# Reading an antibody interface with a Streptococcus bacteriocin immunity protein

The surface this antibody Fv covers on its target, a bacteriocin immunity protein from Streptococcus, consists mainly of two helices and the loop between them. It has a hydrophobic centre bordered by asparagines and charged side chains.

Target sequence: MTKSNNTQITDILNNIYNLIVNPETTENERELLVTFKNEIEVGKKDNDELLAELCRAIQVLAVRNLSKGKSLSSGVSDLSKTLTEFQEKSERNFNLARGLTSLGSLSFK

Starting antibody: VH: QITLKESGPTLVKPTQTLTLTCTVSGFSLTDYAVHWIRQPPGKALEWLGVIQDDGSAHYNAAFMSRLTITKDNSKNQVVLTMNNMDPVDTATYYCARAKQLQIGFAYWGQGTLVTVSS VL: DIQMTQSPSSLSASVGDRVTITCKASQDILNLLAWYQQKPGKAPKLLIYDASKRATGVPDRFSGSGYGTDFTFTISSLQPEDIATYFCQQFFYFPLTFGQGTKLEIK

A model of the two together, with the target as the first chain:
């Protein structure tokens, strides 16, 4: 579980880096990705928190683009799907651990 | 070890087509983009374009009408073609690659000087 | 296109001197700026990426700083082998653009 998530996080970071340097990535998209990369490199926030913030920011940009008759670039659109799937997987894993913790909490009383 | 090496003619006449080949070693063209950059004598470097890992190419608008970048993944070759050469196109031509997770060109070919003169 | 303006265009200094070169971007490029060293007849060599990070094998005397539009490259104690032209380059906007270079000479 945790090892699989760390591998998946590494793959997501590599994808983000490749999108930053991809000419098809729009200027607004690149700004979001570079800001996220810089925050990861500072190391002050949890990576899962930063990935969730990035996913939300991309969704906001997608809504703004739609209002202007535009869409996300294909690479950033794929990243958004990957981030959503990662967050759903991480939420399931957290719920499993919380279930075990809930059983342990009941036994502590 | 990662290497890039440019090859092709060193003298081209005006109006002719330039073809340069970048031969790469130590990495797969299916994993990394390769850029073409030139430097006129005594002047700043100019970015020409890039071919991505997926084979898509992107060009500097200043050169787009006469510039084509292609590759052959199995031969480890990236090919620059520039039509209608002019004496102002005299420059050293480089191919270059970024290092993973570093935004900058860590790997350069040695460059090849192309002279365009009548 | 983003203009990258270097200052000075040339500079002469003595061994051991602190050398400072500046680079100004015409628009905000965050920290996506690289510095290169280029010796005559050679390809550029990456010294600094992300405005402030040294590439592998680059001596400690080379450093960079800046964010947004204004960037600084410093050689803390000039060595004879540092004779070269130095370029900045932005990697945020396409087409990628380079500074015009600063030619550094030893007195």
């Amino acid at each position: 579980m945790t090892k699989s998530n760390n591998t998946q996080i590494t793959d997501i970071l590599n994808n983000i880096y490749n999108l930053i340097v991809n000419p098809e990535t729009t200027e607004n998209e690149r700004e979001l990705l570079v800001t996220f990369k810089n925050e990861i490199e500072v190391g002050k926030k949890d990576n899962d928190e930063l990935l969730a913030e990035l996913c939300r920011a991309i969704q906001v940009l997608a809504v703004r683009n739609l209002s202007k008759g535009k869409s996300l670039s294909s690479g950033v659109s794929d990243l958004s799907k990957t981030l959503t799937e990662f967050q759903e997987k991480s939420e399931r894993n957290f719920n499993l651990a919380r279930g075990l913790t809930s059983l342990g909490s009941l036994s502590f009383k | 070890q990662i290497t890039l090496k440019e090859s092709g003619p060193t003298l081209v006449k005006p109006t002719q087509t330039l073809t340069l080949t970048c031969t790469v070693s130590g990495f797969s063209l299916t994993d990394y983009a390769v850029h073409w950059i030139r430097q006129p004598p005594g002047k700043a470097l100019e970015w020409l374009g890039v071919i991505q890992d997926d084979g898509s190419a992107h060009y500097n608008a200043a050169f787009m009408s006469r510039l084509t970048i292609t590759k052959d993944n199995s031969k480890n070759q990236v090919v620059l073609t520039m039509n209608n050469m002019d004496p102002v196109d005299t420059a050293t031509y480089y191919c270059a690659r970024a290092k993973q997770l570093q935004i900058g060109f860590a790997y350069w070919g040695q460059g090849t000087l192309v002279t365009v003169s009548s | 296109d983003i203009q990258m303006t270097q200052s000075p265009s040339s500079l002469s200094a003595s061994v051991g001197d602190r050398v400072t070169i500046t680079c100004k971007a015409s628009q905000d490029i965050l920290n996506l700026l690289a510095w290169y060293q280029q010796k005559p007849g050679k390809a550029p060599k990456l010294l600094i990426y992300d405005a402030s990070k040294r590439a592998t094998g680059v001596p400690d005397r080379f450093s960079g700083s800046g964010y947004g539009t204004d960037f600084t490259f410093t050689i803390s104690s000039l060595q004879p082998e540092d004779i070269a032209t130095y370029f900045c380059q932005q990697f945020f906007y396409f087409p990628l653009t380079f500074g015009q270079g600063t030619k550094l000479e030893i007195k």

All structures and binding changes here are a computational model's predictions, not observations. Numbering runs sequentially along each chain, without an antibody scheme. Antibody residues are labelled heavy-chain or light-chain; all others belong to the target. Each variant is built from and compared with the reference, the best design so far.

## Light-chain D50G/Y93F

Light-chain D50 forms a salt bridge with K37 while sitting near the like-charged E41, and light-chain Y93 rests against E27. For the D50G/Y93F variant, we'd expect binding to be far weaker than the reference's.

The model cannot place this variant reliably, so its contacts are unknown. Glycine gives up the salt bridge and phenylalanine a hydroxyl, and either could matter.

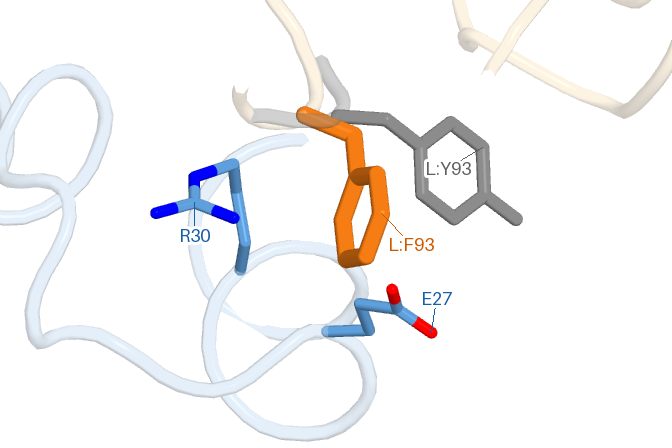
Light-chain Y93F overlaid on the reference pose, with the old side chain gray, the new one orange, and target E27 and R30 blue. The close-ups each come from a single predicted structure, whose polar contacts are dashed; some don't hold up in repeat predictions, and the text doesn't count them.

## Light-chain N31R/L32Q

Light-chain N31 hydrogen-bonds to N38, and light-chain L32 lies against V34. The predicted binding call for N31R/L32Q is a large loss.

No dependable pose emerges. Arginine may be repelled by K37, and glutamine may be too polar a partner for valine.

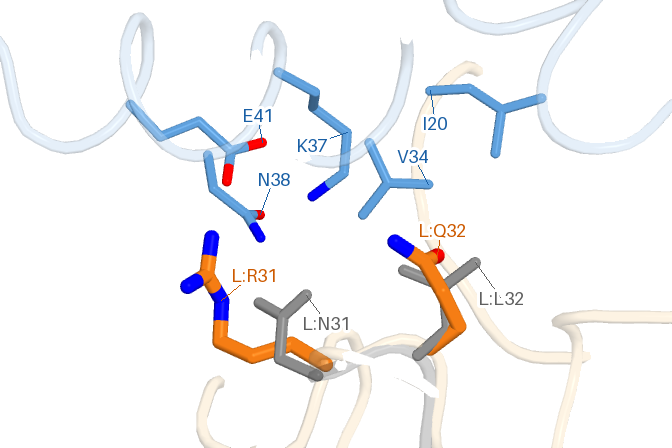
Light-chain N31R/L32Q overlaid on the reference pose near target V34, K37 and N38.

## Light-chain F92Y/Y93N

Light-chain F92 makes a backbone hydrogen bond to R30 and contacts R30, E31 and V34; light-chain Y93 meets E27. Computed for F92Y/Y93N: much weaker binding.

The bound arrangement is uncertain. The added hydroxyl may be hard to accommodate, or the shorter asparagine may leave E27 uncovered.

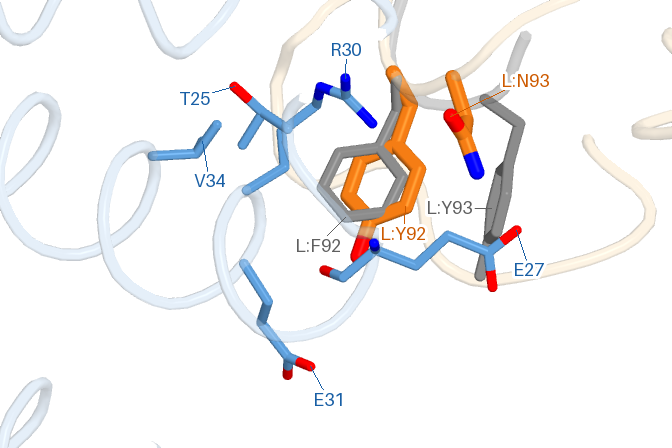
Light-chain F92Y/Y93N overlaid on the reference pose near target E27, R30, E31 and V34.

## Heavy-chain Q100K

Heavy-chain Q100, in CDR-H3, only grazes N14. With Q100K, we'd expect far weaker binding than the reference's.

The model finds no convincing placement, and so slight an original contact does not explain so large a loss.

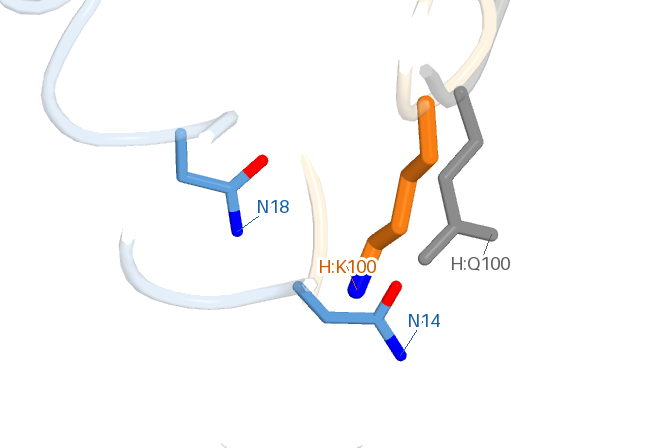
Heavy-chain Q100K beside target N14 and N18.

## Heavy-chain H58R/light-chain L32W

Heavy-chain H58 leans on loop residues P23 and E24, while light-chain L32 touches V34. The model's binding call for H58R/L32W is a steep loss.

There is no trustworthy pose to inspect. Tryptophan may crowd V34, or arginine may fit the loop less neatly than histidine's ring.

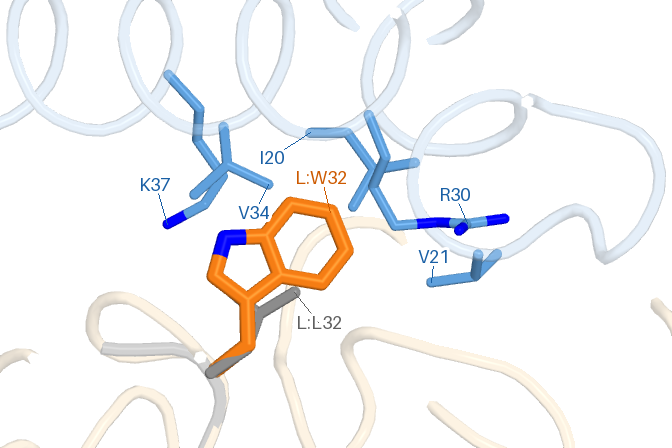
Light-chain L32W overlaid on the reference pose near target I20, V21 and V34.

## Heavy-chain H58L/light-chain L30F

Heavy-chain H58, against P23 and E24, now changes alongside light-chain L30, which contacts E31 and V34. Binding computed for H58L/L30F is much weaker.

The new contacts are unresolved. Leucine offers E24 no polar partner, and phenylalanine may be too bulky against the helix, but the effects cannot be separated.

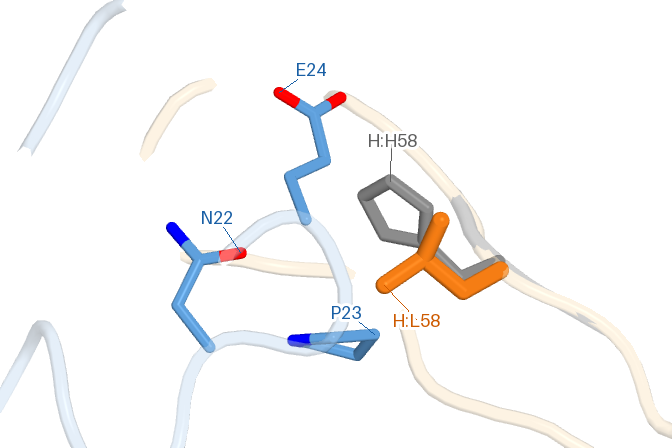
Heavy-chain H58L overlaid on the reference pose near target N22, P23 and E24.

## Heavy-chain Q52L/L101R

Heavy-chain Q52 hydrogen-bonds to N22, and heavy-chain L101 sits against Y17. For Q52L/L101R, we'd expect binding to fall far below the reference's.

No reliable complex results. Leucine cannot keep the hydrogen bond to N22, and arginine brings charge to a hydrophobic contact; this pair alone cannot show which matters. The starting antibody remains the reference.

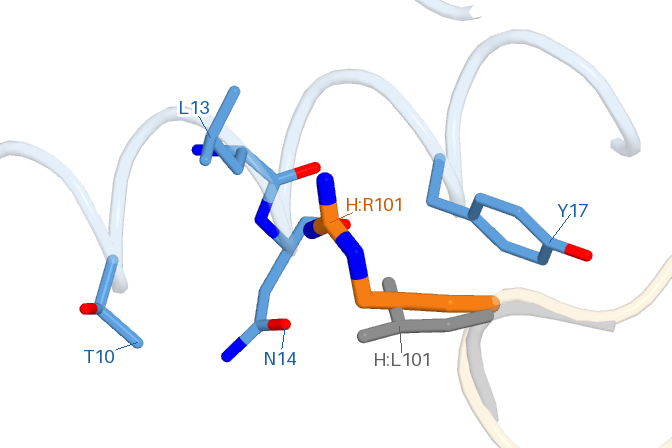
Heavy-chain L101R overlaid on the reference pose near target T10, N14 and Y17.

## Heavy-chain L101R

Here heavy-chain L101, the contact with Y17, changes alone. The predicted call for L101R is a gain in binding, and this variant becomes the reference.

Arginine keeps the Y17 contact and adds hydrogen bonds to N14 and the backbone of T10, although heavy-chain V50 loses touch with P23. Its long stem probably stands in for leucine while its tip reaches new polar partners. The comparison also points to heavy-chain Q52L as the cause of the previous loss.

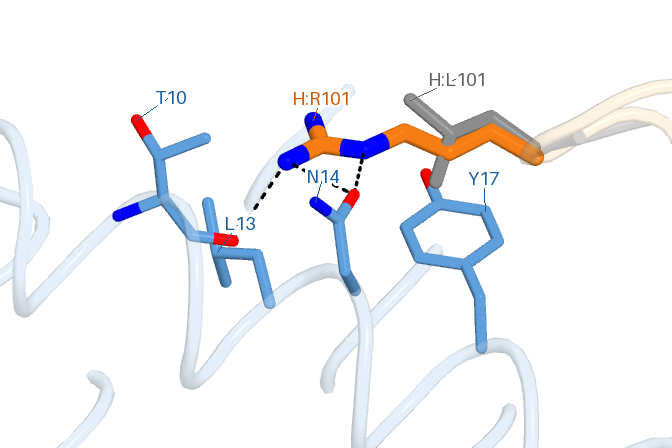
Heavy-chain L101R beside target T10, L13, N14 and Y17.

## Heavy-chain R101L/light-chain L32D

Heavy-chain R101 engages T10, N14 and Y17, and light-chain L32 covers V34. Computed for R101L/L32D: far weaker binding.

The pose is undetermined. Reverting to leucine forfeits arginine's hydrogen bonds, but the starting antibody has a defined interface with that leucine. Its only difference from this variant is light-chain L32D, suggesting that a charge beside V34 is costly.

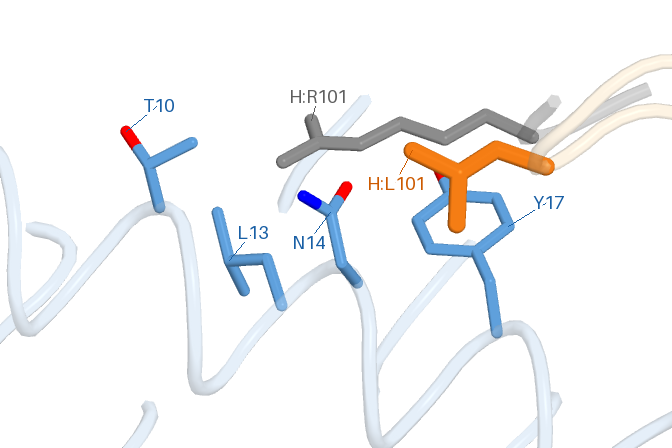
Heavy-chain R101L overlaid on the reference pose near target T10, N14 and Y17.

## Light-chain F92L

In the current reference, light-chain F92 contacts R30 and E31 and makes its backbone hydrogen bond to R30. For F92L, we'd expect weaker binding.

Leucine preserves those interactions, heavy-chain V50 regains P23, and light-chain Y93 gains a hydrogen bond to E31. The contacts therefore do not explain the loss, though the aromatic ring may fill the space better.

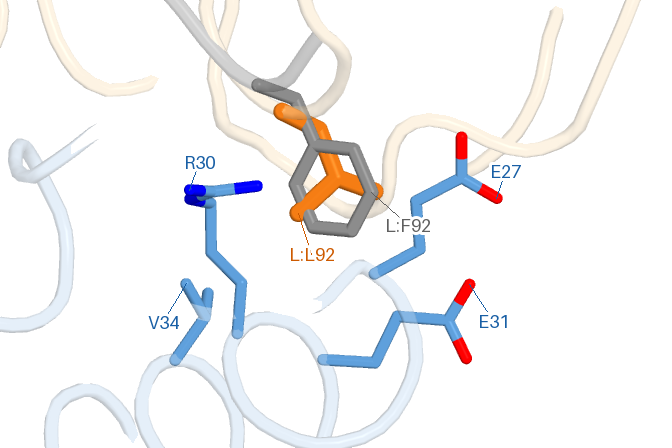
Light-chain F92L beside target E27, R30, E31 and V34.

## Heavy-chain Q100K/light-chain F91L

Heavy-chain Q100 brushes N14, and light-chain F91 rests on V21. The modelled binding call for Q100K/F91L is a gain, so both mutations join heavy-chain L101R in the reference.

Lysine still only skims N14, and leucine has no persistent target contact, leaving the gain unexplained. Heavy-chain Q100K alone is strongly unfavorable in the starting antibody, so context may matter, whether through light-chain F91L, heavy-chain R101 or both. Neither new mutation can take individual credit.

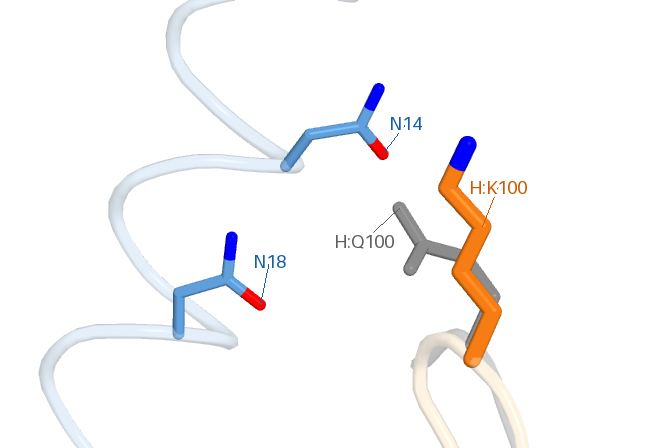
Heavy-chain Q100K near target N14 and N18.

## Heavy-chain R101F

Heavy-chain R101 lies against Y17 and hydrogen-bonds to T10 and N14. Binding computed for R101F is weaker.

Phenylalanine contacts N14 and Y17, and heavy-chain I103 picks up I20, but both hydrogen bonds disappear. As with leucine, hydrophobic contact alone seems to offer less than arginine does here.

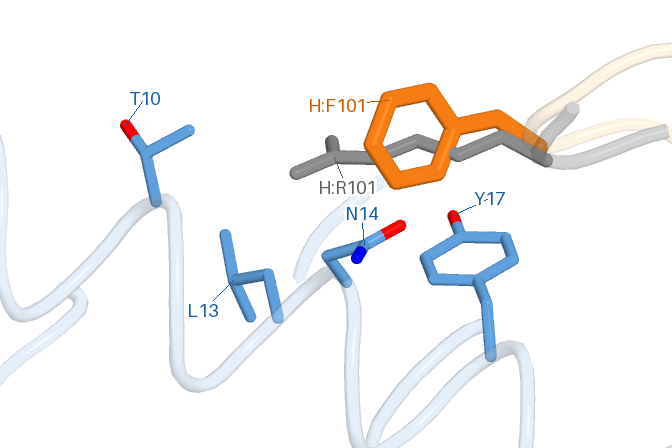
Heavy-chain R101F beside target T10, L13, N14 and Y17.

## Heavy-chain S56G/K100Y

Heavy-chain S56 and K100 make only glancing contact with E24 and N14, respectively. For S56G/K100Y, we'd expect much weaker binding than the reference's.

Tyrosine settles against N14 and hydrogen-bonds to it, while glycine has no lasting contact and heavy-chain Q52 loses its bond to N22. Glycine may loosen CDR-H2, or tyrosine may shift the fit. A new hydrogen bond does not guarantee a better interface.

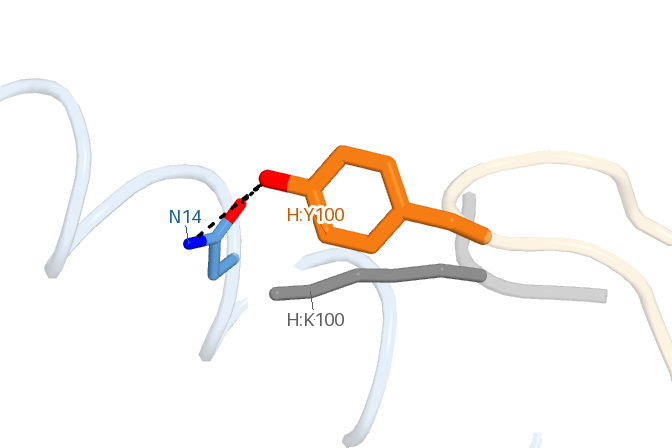
Heavy-chain K100Y beside target N14.

## Light-chain F92D/F94W

Light-chain F92 meets R30 and E31, while light-chain F94 nestles among V21, N22, P23 and R30. The predicted call for F92D/F94W is a large loss of binding.

The model settles on no credible pose. Aspartate could repel E31, and tryptophan could overfill the space by the target's loop.

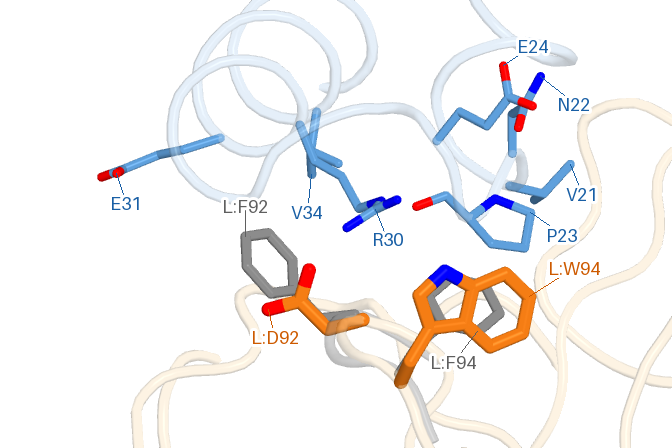
Light-chain F92D/F94W overlaid on the reference pose near target V21, P23, R30 and E31.

## Heavy-chain R101K/light-chain L30T

Heavy-chain R101 spans T10, N14 and Y17; light-chain L30 touches E31 and V34. Computed for R101K/L30T: much weaker binding.

Placement is again uncertain. Lysine keeps the charge but lacks arginine's branched hydrogen-bonding tip, and threonine offers less hydrophobic surface than leucine. Either could contribute.

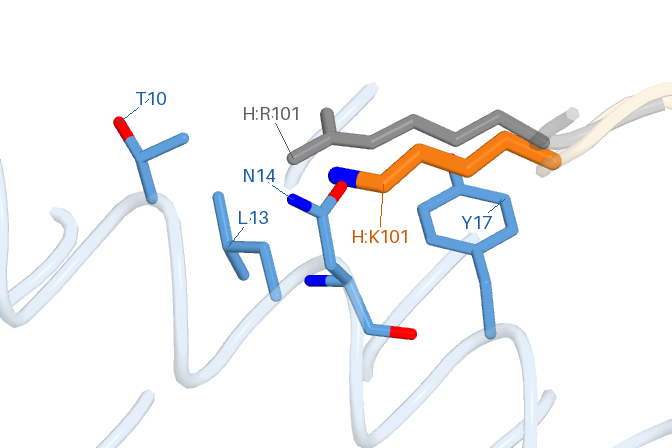
Heavy-chain R101K overlaid on the reference pose near target T10, N14 and Y17.

## Heavy-chain S56R/A98M

Heavy-chain S56 scarcely reaches E24, and heavy-chain A98 has no consistent target contact. For S56R/A98M, we'd expect stronger binding than the reference's, and both mutations are kept.

Arginine forms a salt bridge with E24, and methionine reaches V21. Heavy-chain R101 also gains contact with L13, and heavy-chain I103 with I20. Both longer side chains seem to close gaps with suitable chemistry, though their separate contributions are unknown.

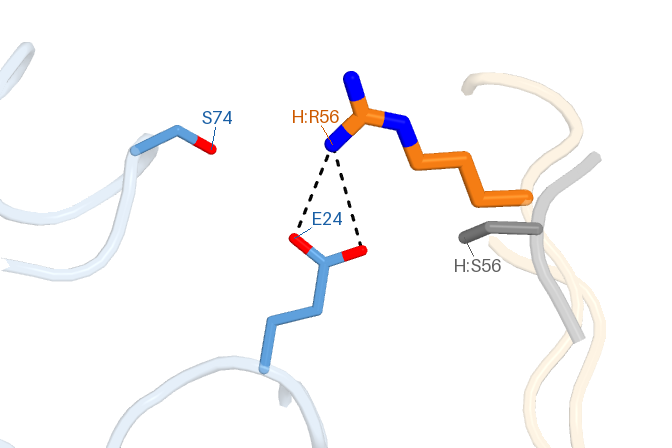
Heavy-chain S56R beside target E24 and S74.

## Heavy-chain S56R/A98M/Q100K/L101R with light-chain F91L

The best design overall carries these five mutations. It has a confidently modelled interface and is predicted to bind far better than the starting antibody.

Final antibody: VH: QITLKESGPTLVKPTQTLTLTCTVSGFSLTDYAVHWIRQPPGKALEWLGVIQDDGRAHYNAAFMSRLTITKDNSKNQVVLTMNNMDPVDTATYYCARMKKRQIGFAYWGQGTLVTVSS VL: DIQMTQSPSSLSASVGDRVTITCKASQDILNLLAWYQQKPGKAPKLLIYDASKRATGVPDRFSGSGYGTDFTFTISSLQPEDIATYFCQQLFYFPLTFGQGTKLEIK

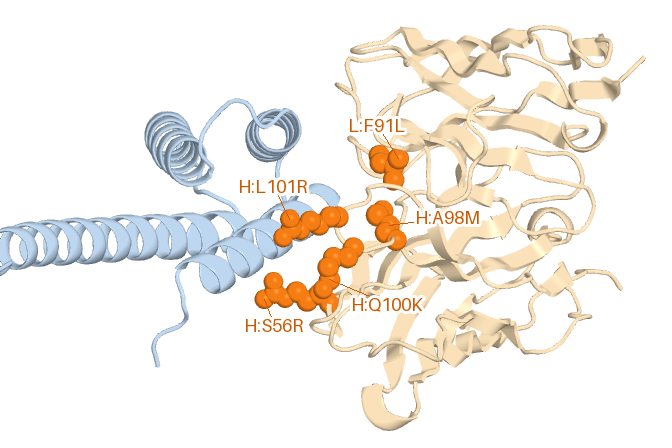
The whole final complex, with the target pale blue, the antibody pale orange and the mutated side chains as orange spheres.

## What this target wants from a binder

Along the helix bearing T10, N14 and Y17, the predictions favor arginine at heavy-chain 101, which combines packing with hydrogen bonds and outperforms leucine and phenylalanine in direct comparisons. At the loop, the favored design gives E24 a salt bridge from heavy-chain R56 and a hydrogen bond from heavy-chain H58. Glutamine is preferred to leucine at heavy-chain 52, although its bond to N22 is not among the final contacts.

Over I20, V21, P23 and V34, the predictions favor hydrophobic cover, supplied by heavy-chain V50, M98 and I103 and light-chain L30, L32, F92 and F94. At light-chain 92, phenylalanine does better than leucine. At the polar edge, light-chain N31, D50 and K53 pair with target N38, K37 and E41, respectively.

The predictions argue against charge at light-chain 32 and, more tentatively, against added polarity or bulk elsewhere in the light chain's hydrophobic patch, where the evidence comes from paired mutations. Heavy-chain K100 and light-chain L91 are best kept together with heavy-chain R101, the only setting in which they show a predicted benefit.